User: The target is an endonuclease domain-containing protein from Micrococcaceae: MTARAAVELLRPGVDSPPESRLRLLIHNAGLPEPEVNQWIAGPDGRAISRPDLQYRRLRIALEYEGEHHLLDPAQWHRDIERDDRLRQVGWVVLRFTKKHLRQENAPATVEKIRRTLLDRGWRPGQSV

The starting nanobody, numbered sequentially along its chain, is: EVQLVESGGGLVQAGGSLRLSCVASGITVEDHPLAWYRQPPGNERDWVATIFEDRTAYADSVKGRFTVSRDNAKNTLYLQMNSLEPEDTATYYCWDRNNSIWGQGTLVTVSS

Folding the sequences together gives this model.
């Protein structure tokens, strides 16, 4: 995963998976580097979710949202159940669509992530 | 800060109609997948309807009676509820999928 993801980050916007483009957008904005594809467990040790990107110490999960899932009620039900469990243990979940990754929307997407980092206790110059 | 505020709930007799509103701040409703959910007394939240762009979907139990829509200029999501039944009694919530955030809810009570 790490070596392949790094290669994809070296060619932004060209055949890159959207979740890698989100990671690159975060990197280019100078925001802290998130963890990739790591499981989050509840207090009982049971797995809750494996978000695309996360800031574990700040309990922020970031997901890319593929448009083909947007009207699938069964997927929505599963997502809400996982989100509710994450919320119960102090996590926030942010989902981003293809529109959020477009060049004209990238500054707003970065600002949203920055505000969430700040609201969760991060300050510039701090590690995560 | 993202905030969703529902309104328009109340007491209505069976067969009646209500329109619920969900006013959003901190997001643009046009750009976000949004949904209505409801929680009947003593039960879990049930999905009601979803809207994203010009696409909509409905739970079987409300199809043909409820219509989800939005007004982008007012940044507001609507749920038009017609032919209400006592089984529609619930607290109704709007949900923004991108931020995974709920409103506070608005109570709808349908009396027989």
């Amino acid at each position: 995963m790490t070596a392949r993801a790094a290669v994809e980050l070296l060619r932004p916007g060209v055949d890159s998976p959207p979740e890698s483009r989100l990671r690159l957008l975060i990197h280019n904005a100078g925001l802290p580097e998130p963890e990739v594809n790591q499981w989050i467990a509840g207090p009982d040790g049971r797995a809750i979710s494996r978000p695309d990107l996360q800031y574990r110490r700040l309990r922020i999960a970031l997901e890319y949202e593929g448009e083909h899932h947007l009207l699938d009620p069964a997927q929505w039900h599963r997502d809400i159940e996982r989100d509710d469990r994450l919320r119960q243990v102090g996590w926030v979940v942010l989902r981003f669509t293809k529109k959020h990754l477009r060049q004209e929307n990238a500054p707003a997407t970065v600002e949203k992530i920055r505000r969430t980092l700040l609201d969760r206790g991060w300050r510039p110059g701090q590690s995560v | 800060e993202v905030q969703l505020v529902e309104s328009g709930g109340g007491l209505v007799q069976a067969g009646g109609s209500l329109r619920l509103s969900c006013v959003a701040s901190g997001i643009t409703v046009e750009d976000h997948p949004l949904a209505w959910y409801r929680q009947p007394p003593g039960n879990e939240r049930d999905w009601v309807a979803t809207i994203f762009e010009d696409r909509t979907a409905y739970a079987d139990s409300v199809k043909g009676r409820f219509t989800v829509s939005r007004d982008n200029a007012k940044n507001t999501l609507y749920l038009q509820m017609n032919s209400l039944e006592p089984e529609d009694t619930a607290t109704y919530y709007c949900w923004d999928r991108n931020n995974s955030i709920w409103g506070q809810g608005t109570l709808v009570t349908v009396s027989s």

Structures and outcomes here are computed rather than measured, with each effect reflecting how a model rates the interface it predicts.

What happens with T to E at position 50, F to L at position 52 and S to G at position 100 of the binder?

Model: This variant is predicted to weaken binding greatly. In the starting binder, CDR2 residue T50 rests against target L71 and W76, and F52 against target L70, while S100 in CDR3 hydrogen-bonds to target D83 and R87. The variant has no reliable placement on the target, and no single mutation can be blamed. The starting sequence remains the working design.

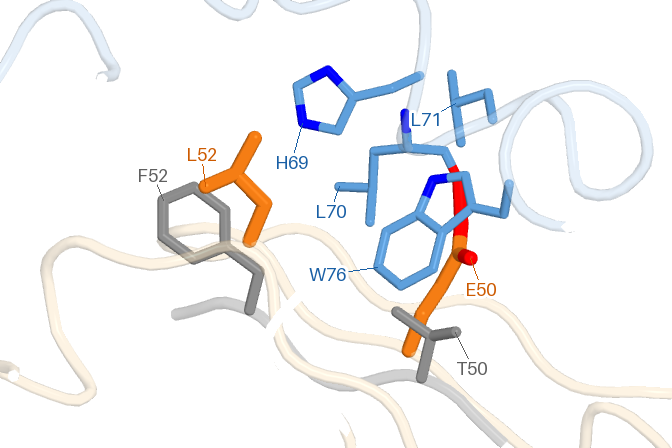
T to E at position 50 and F to L at position 52 appear near target L70, L71 and W76, with old side chains gray, new ones orange and target residues blue. Throughout, dashed lines are the polar contacts of just the one model drawn; only those that persist from model to model count as bonds in the text.

User: What about D to V at position 31?

Model: The mutation is predicted to be harmful and is dropped. In CDR1, D31 only grazes target K99, and the valine only grazes target H100. Losing a negative charge near a lysine may matter, but such faint contacts explain little.

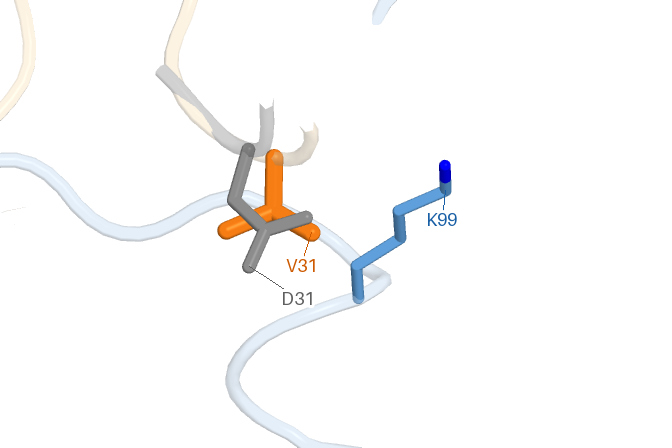
D to V at position 31 is shown with target K99.

User: And P to V at position 33, E to D at position 53 and N to F at position 98 together?

Model: That combination is less likely to bind, by the model, and is set aside. Binder P33 lies against target L70 and W76, binder E53 sits near the similarly charged target E67, and binder N98 pairs its backbone with that of target R95. The variant's position is uncertain, so its new contacts and each mutation's share are unknown.

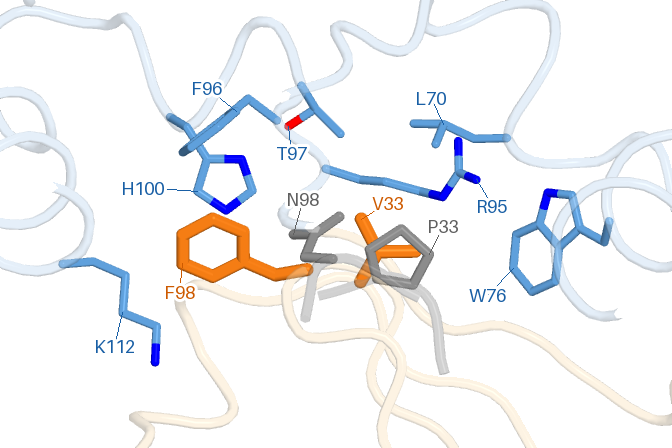
N to F at position 98 and P to V at position 33 are shown with target residues including L70, W76 and R95.

User: What does S to K at position 100 do alone?

Model: It is predicted to weaken binding sharply, so serine stays. The serine hydrogen-bonds to target D83 and R87, and its backbone also bonds to R87. With lysine, the model finds no dependable arrangement. A long, positive side chain plausibly fits poorly where a small hydroxyl sits beside an arginine.

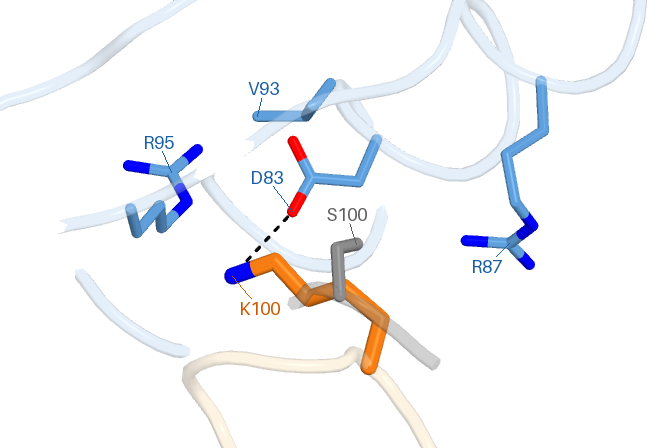
S to K at position 100 appears with target D83, R87, V93 and R95.

User: How about S to R at position 100?

Model: This variant is far less likely to bind, by the model, and is discarded. No trustworthy complex emerges to show what replaces the serine's bonds to target D83 and R87. Arginine shares lysine's length and charge, so the same difficulty may apply.

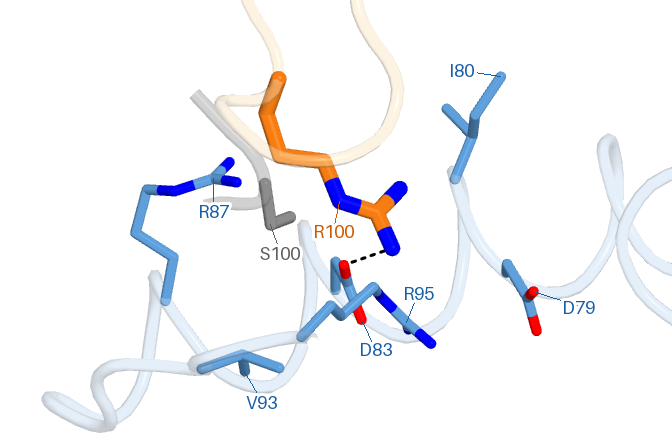
S to R at position 100 is drawn among target residues including D83, R87 and R95.

User: What follows from I to L at position 101?

Model: The mutation is predicted to be harmless but brings no gain, so isoleucine stays. Neither side chain at this CDR3 position keeps a consistent contact with the target, which probably explains the indifference.

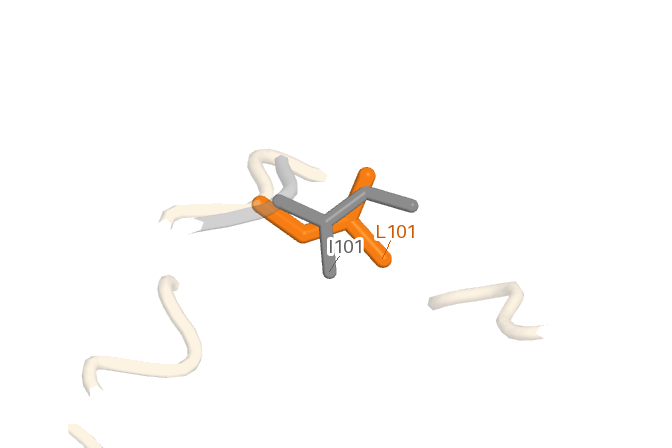
I to L at position 101 is shown with no target residue near enough to draw.

User: And R to K at position 97?

Model: Predicted binding is about unchanged, and the working design keeps arginine. Either residue in this CDR3 position forms salt bridges with target E65 and D79, lies against target W76 and R95, and bonds to R95 through its backbone despite their like charges. Binder P33 also picks up contact with target T97. A long, positive side chain seems to matter more here than arginine's particular tip.

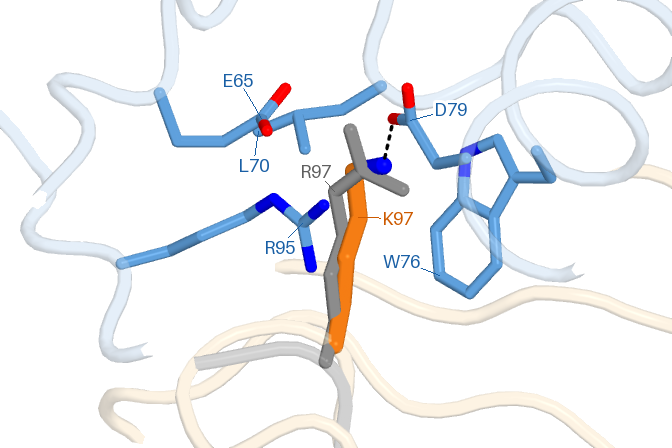
R to K at position 97 appears with target E65, L70, W76, D79 and R95.

User: What happens with N to K at position 98?

Model: It is predicted to be very harmful and is not kept. The asparagine in CDR3 leans on target R95, and their backbones share a hydrogen bond. The lysine variant cannot be placed with confidence. Repulsion from that arginine is one possible cause.

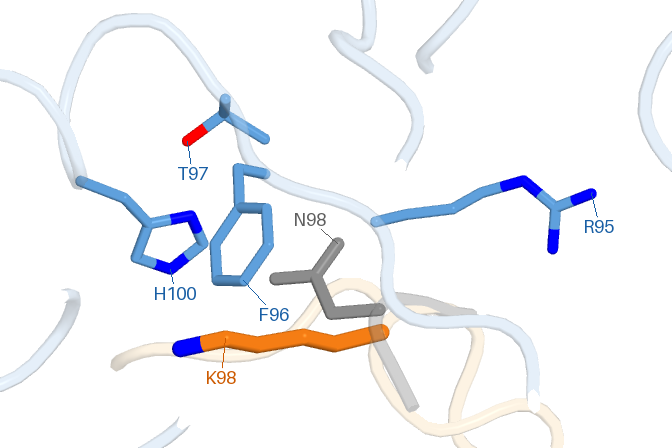
N to K at position 98 is shown beside target R95, F96, T97 and H100.

User: What about W to R at position 95?

Model: By the model, binding becomes much less likely, so tryptophan stays. Binder W95 in CDR3 presses against target W76 and I80, while the arginine variant settles into no reliable position. Exchanging a broad aromatic ring for a charged group probably spoils this hydrophobic contact.

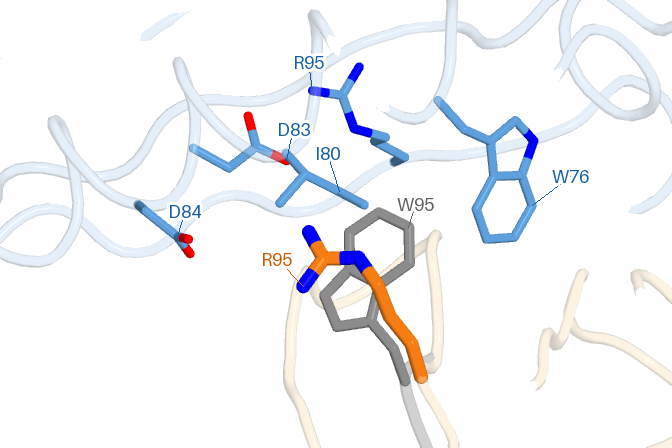
W to R at position 95 is drawn with target residues including W76, I80 and D83.

User: And A to K at position 57?

Model: This mutation is predicted to strengthen binding and joins the working design. The alanine in CDR2 hardly reaches target L71, whereas lysine lies against it and hydrogen-bonds to its backbone. Lysine's hydrocarbon stem suits a leucine and its amino group can donate to a backbone carbonyl, which may account for the gain.

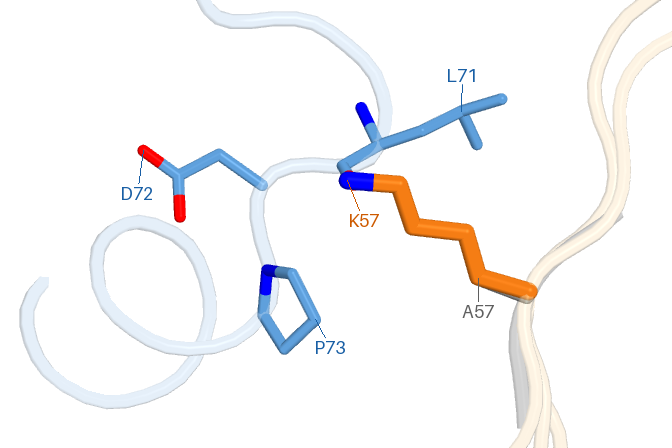
A to K at position 57 appears beside target L71, D72 and P73.

User: What does E to D at position 53 do on that background?

Model: The variant is about as likely to bind, by the model, so glutamate stays. In the working design, E53 in CDR2 only brushes target K99, while aspartate forms a salt bridge with it. Such a bridge need not pay off, perhaps because both charges already interact well with water.

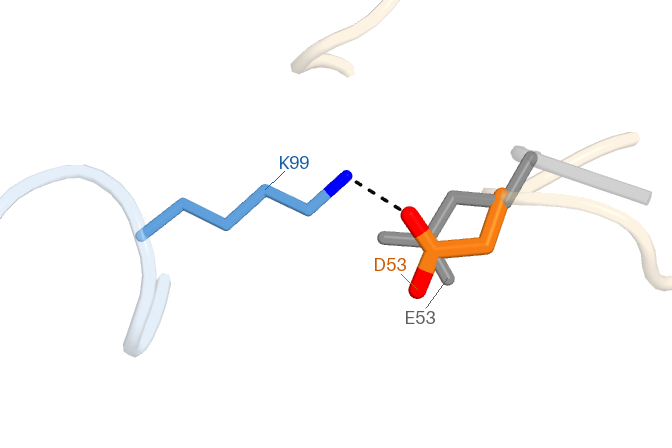
E to D at position 53 is shown with target K99.

User: How about R to K at position 55?

Model: It is predicted to be harmless, with no benefit, and is not carried forward. The CDR2 arginine forms a salt bridge with target E67 and rests on target L71; lysine keeps only the leucine contact. That bridge therefore appears dispensable.

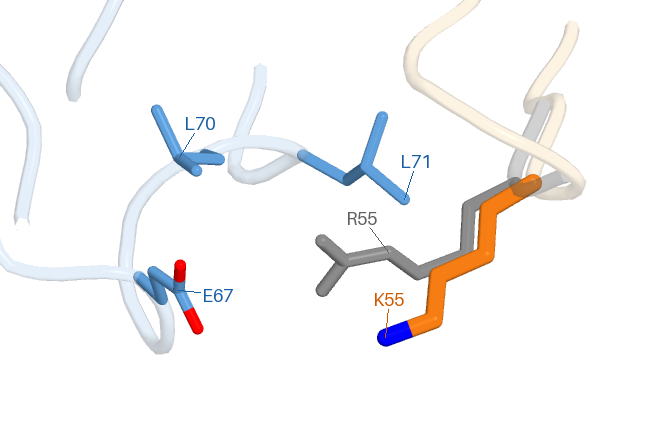
R to K at position 55 appears with target E67, L70 and L71.

User: What about R to V at position 97, N to W at position 98 and S to W at position 100?

Model: Together they are predicted to weaken binding severely, and none is kept. The original CDR3 residues supply salt bridges to target E65 and D79, backbone bonds to target R95 and hydrogen bonds to target D83 and R87. The variant yields no credible complex. Hydrophobic replacements probably disrupt this polar network, though their separate effects are unknown.

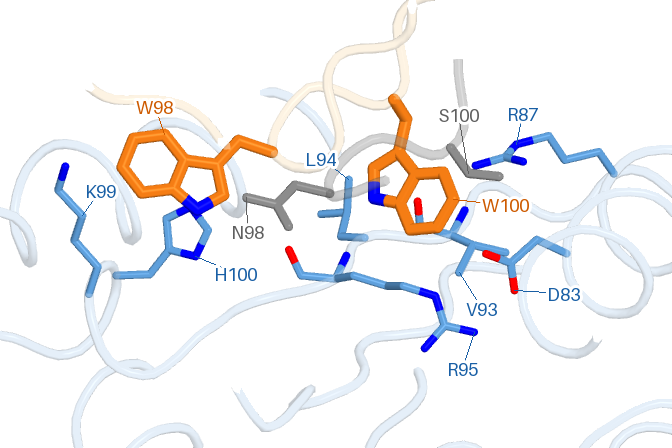
N to W at position 98 and S to W at position 100 are drawn with target residues including D83, R87 and R95.

User: And N to D at position 99?

Model: The mutation is predicted to be helpful, and the working design now carries it alongside K57. The CDR3 asparagine hydrogen-bonds to target K112, and aspartate turns that contact into a salt bridge. Adding a complementary charge with almost no change in shape is the likely advantage.

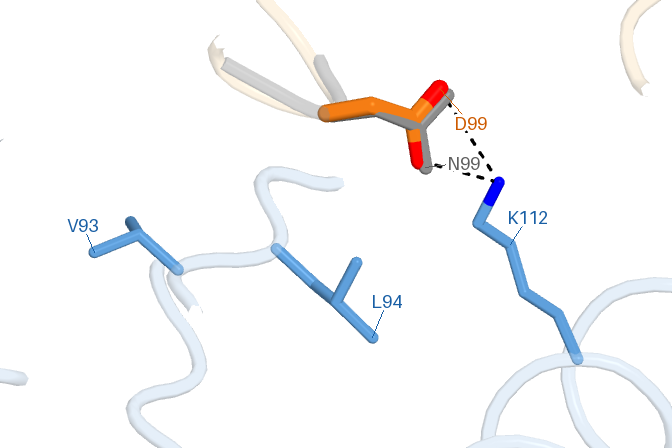
N to D at position 99 is shown with target V93, L94 and K112.

User: What happens with D to I at position 31, H to N at position 32 and P to N at position 33?

Model: This CDR1 variant is more likely to bind, by the model, and all three mutations enter the working design. Position 31 trades the salt bridge that aspartate by now makes with target K99 for isoleucine contacts with target K99 and H100. Binder H32 only skims target H100 and K112, whereas N32 hydrogen-bonds to H100. Binder N33 retains proline's contacts with target L70 and W76.

In CDR3, R97 also settles against target D79. Binder N98 stops leaning on target R95, touches target H100 and adds a hydrogen bond to the R95 backbone. Closer engagement of H100 may explain the gain, but no mutation can be credited alone.

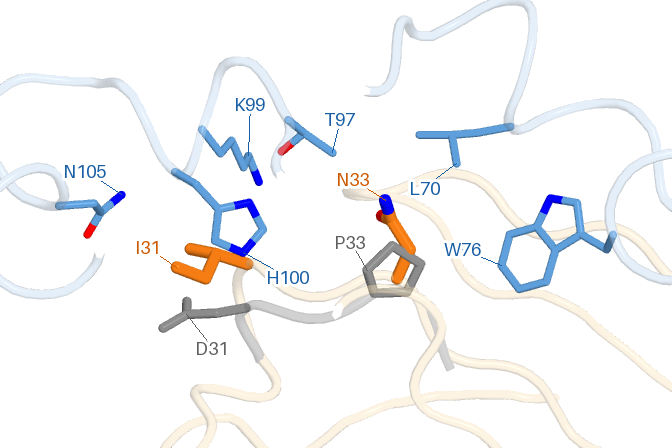
P to N at position 33 and D to I at position 31 appear with target residues including L70, W76, K99 and H100.

User: What does S to R at position 100 do in this working design?

Model: It is predicted to be very harmful again, so serine remains. This time the new contacts are visible. In place of serine's hydrogen bonds, arginine forms salt bridges with target D83 and D84, bonds to the D83 backbone and touches target V93. However, it sits near the positive target R87 and R95, and binder R97 loses its backbone bond to R95. Elsewhere, target K99 gains a salt bridge with binder D54 but also approaches the positive binder R70. Repulsion and lost hydrogen bonds seem to outweigh the new bridges.

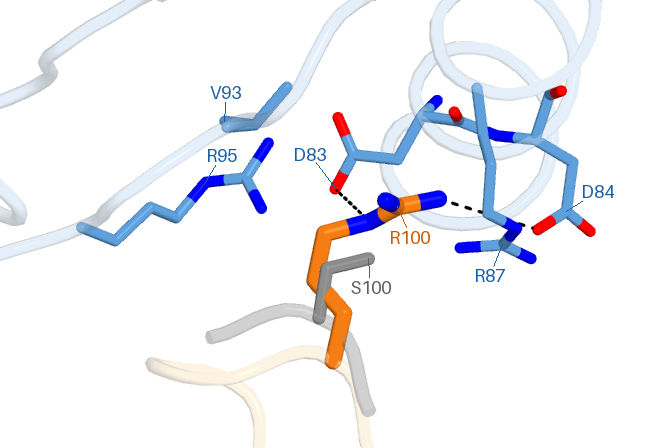
S to R at position 100 is shown with target D83, D84, R87, V93 and R95.

User: And F to Y at position 52?

Model: Predicted binding stays about level, so phenylalanine is retained. It lies against target L70 and L71, while tyrosine keeps L70 and exchanges L71 for contact and a hydrogen bond with target T97. Binder T50 gains contact with L71, and binder N33 swaps its packing against L70 for a bond to that residue's backbone. Binder A35 and R97 lose their packing against target W76 and D79, respectively. The gains and losses apparently cancel.

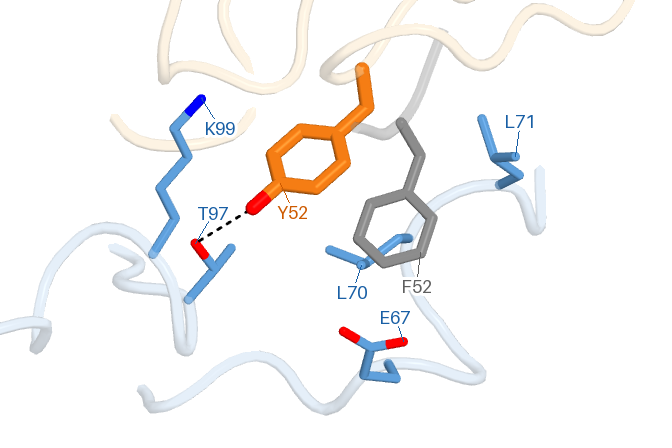
F to Y at position 52 appears with target residues including L70, L71 and T97.

User: Which design comes out best overall?

Model: The working design with I31, N32, N33, K57 and D99 is far more likely to bind than the start, by the model, and its interface is predicted with confidence. Its sequence is: EVQLVESGGGLVQAGGSLRLSCVASGITVEINNLAWYRQPPGNERDWVATIFEDRTKYADSVKGRFTVSRDNAKNTLYLQMNSLEPEDTATYYCWDRNDSIWGQGTLVTVSS

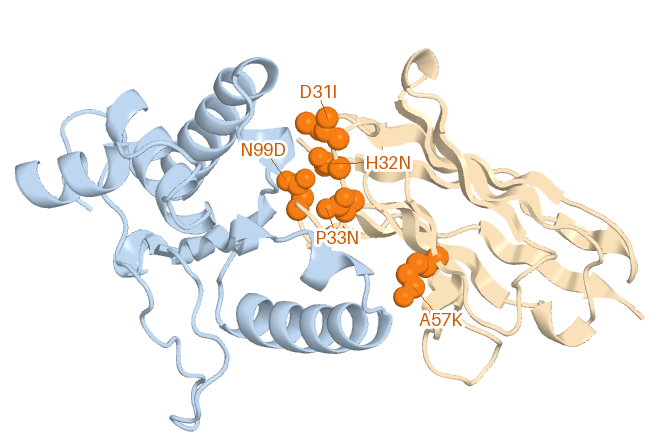
The whole final complex shows the target in pale blue and the binder in pale orange, with side chains that differ from the start as orange spheres.

User: What does this target want from a binder?

Model: The predictions favor hydrophobic cover for target L70, L71, P73, W76 and I80. The binder supplies much of it through F52 and W95, plus the untested framework residues Y37, W47 and W102. Tyrosine also serves at position 52, and lysine at position 57 adds a bond to the backbone of target L71.

In CDR3, they favor arginine or lysine at position 97 for target E65 and D79, asparagine at 98 along the backbone of target R95, aspartate at 99 for target K112, and a small serine at 100 for target D83 and R87. In CDR1, I31, N32 and N33 are favored as a set, although valine alone at position 31 is disfavored on the starting background.

The predictions argue against lysine or arginine at binder position 100, lysine at 98, arginine at 95 and wholesale hydrophobic replacement of the polar CDR3 residues. A new salt bridge is no guarantee of better predicted binding, so a charge should be judged with all its neighbors in view.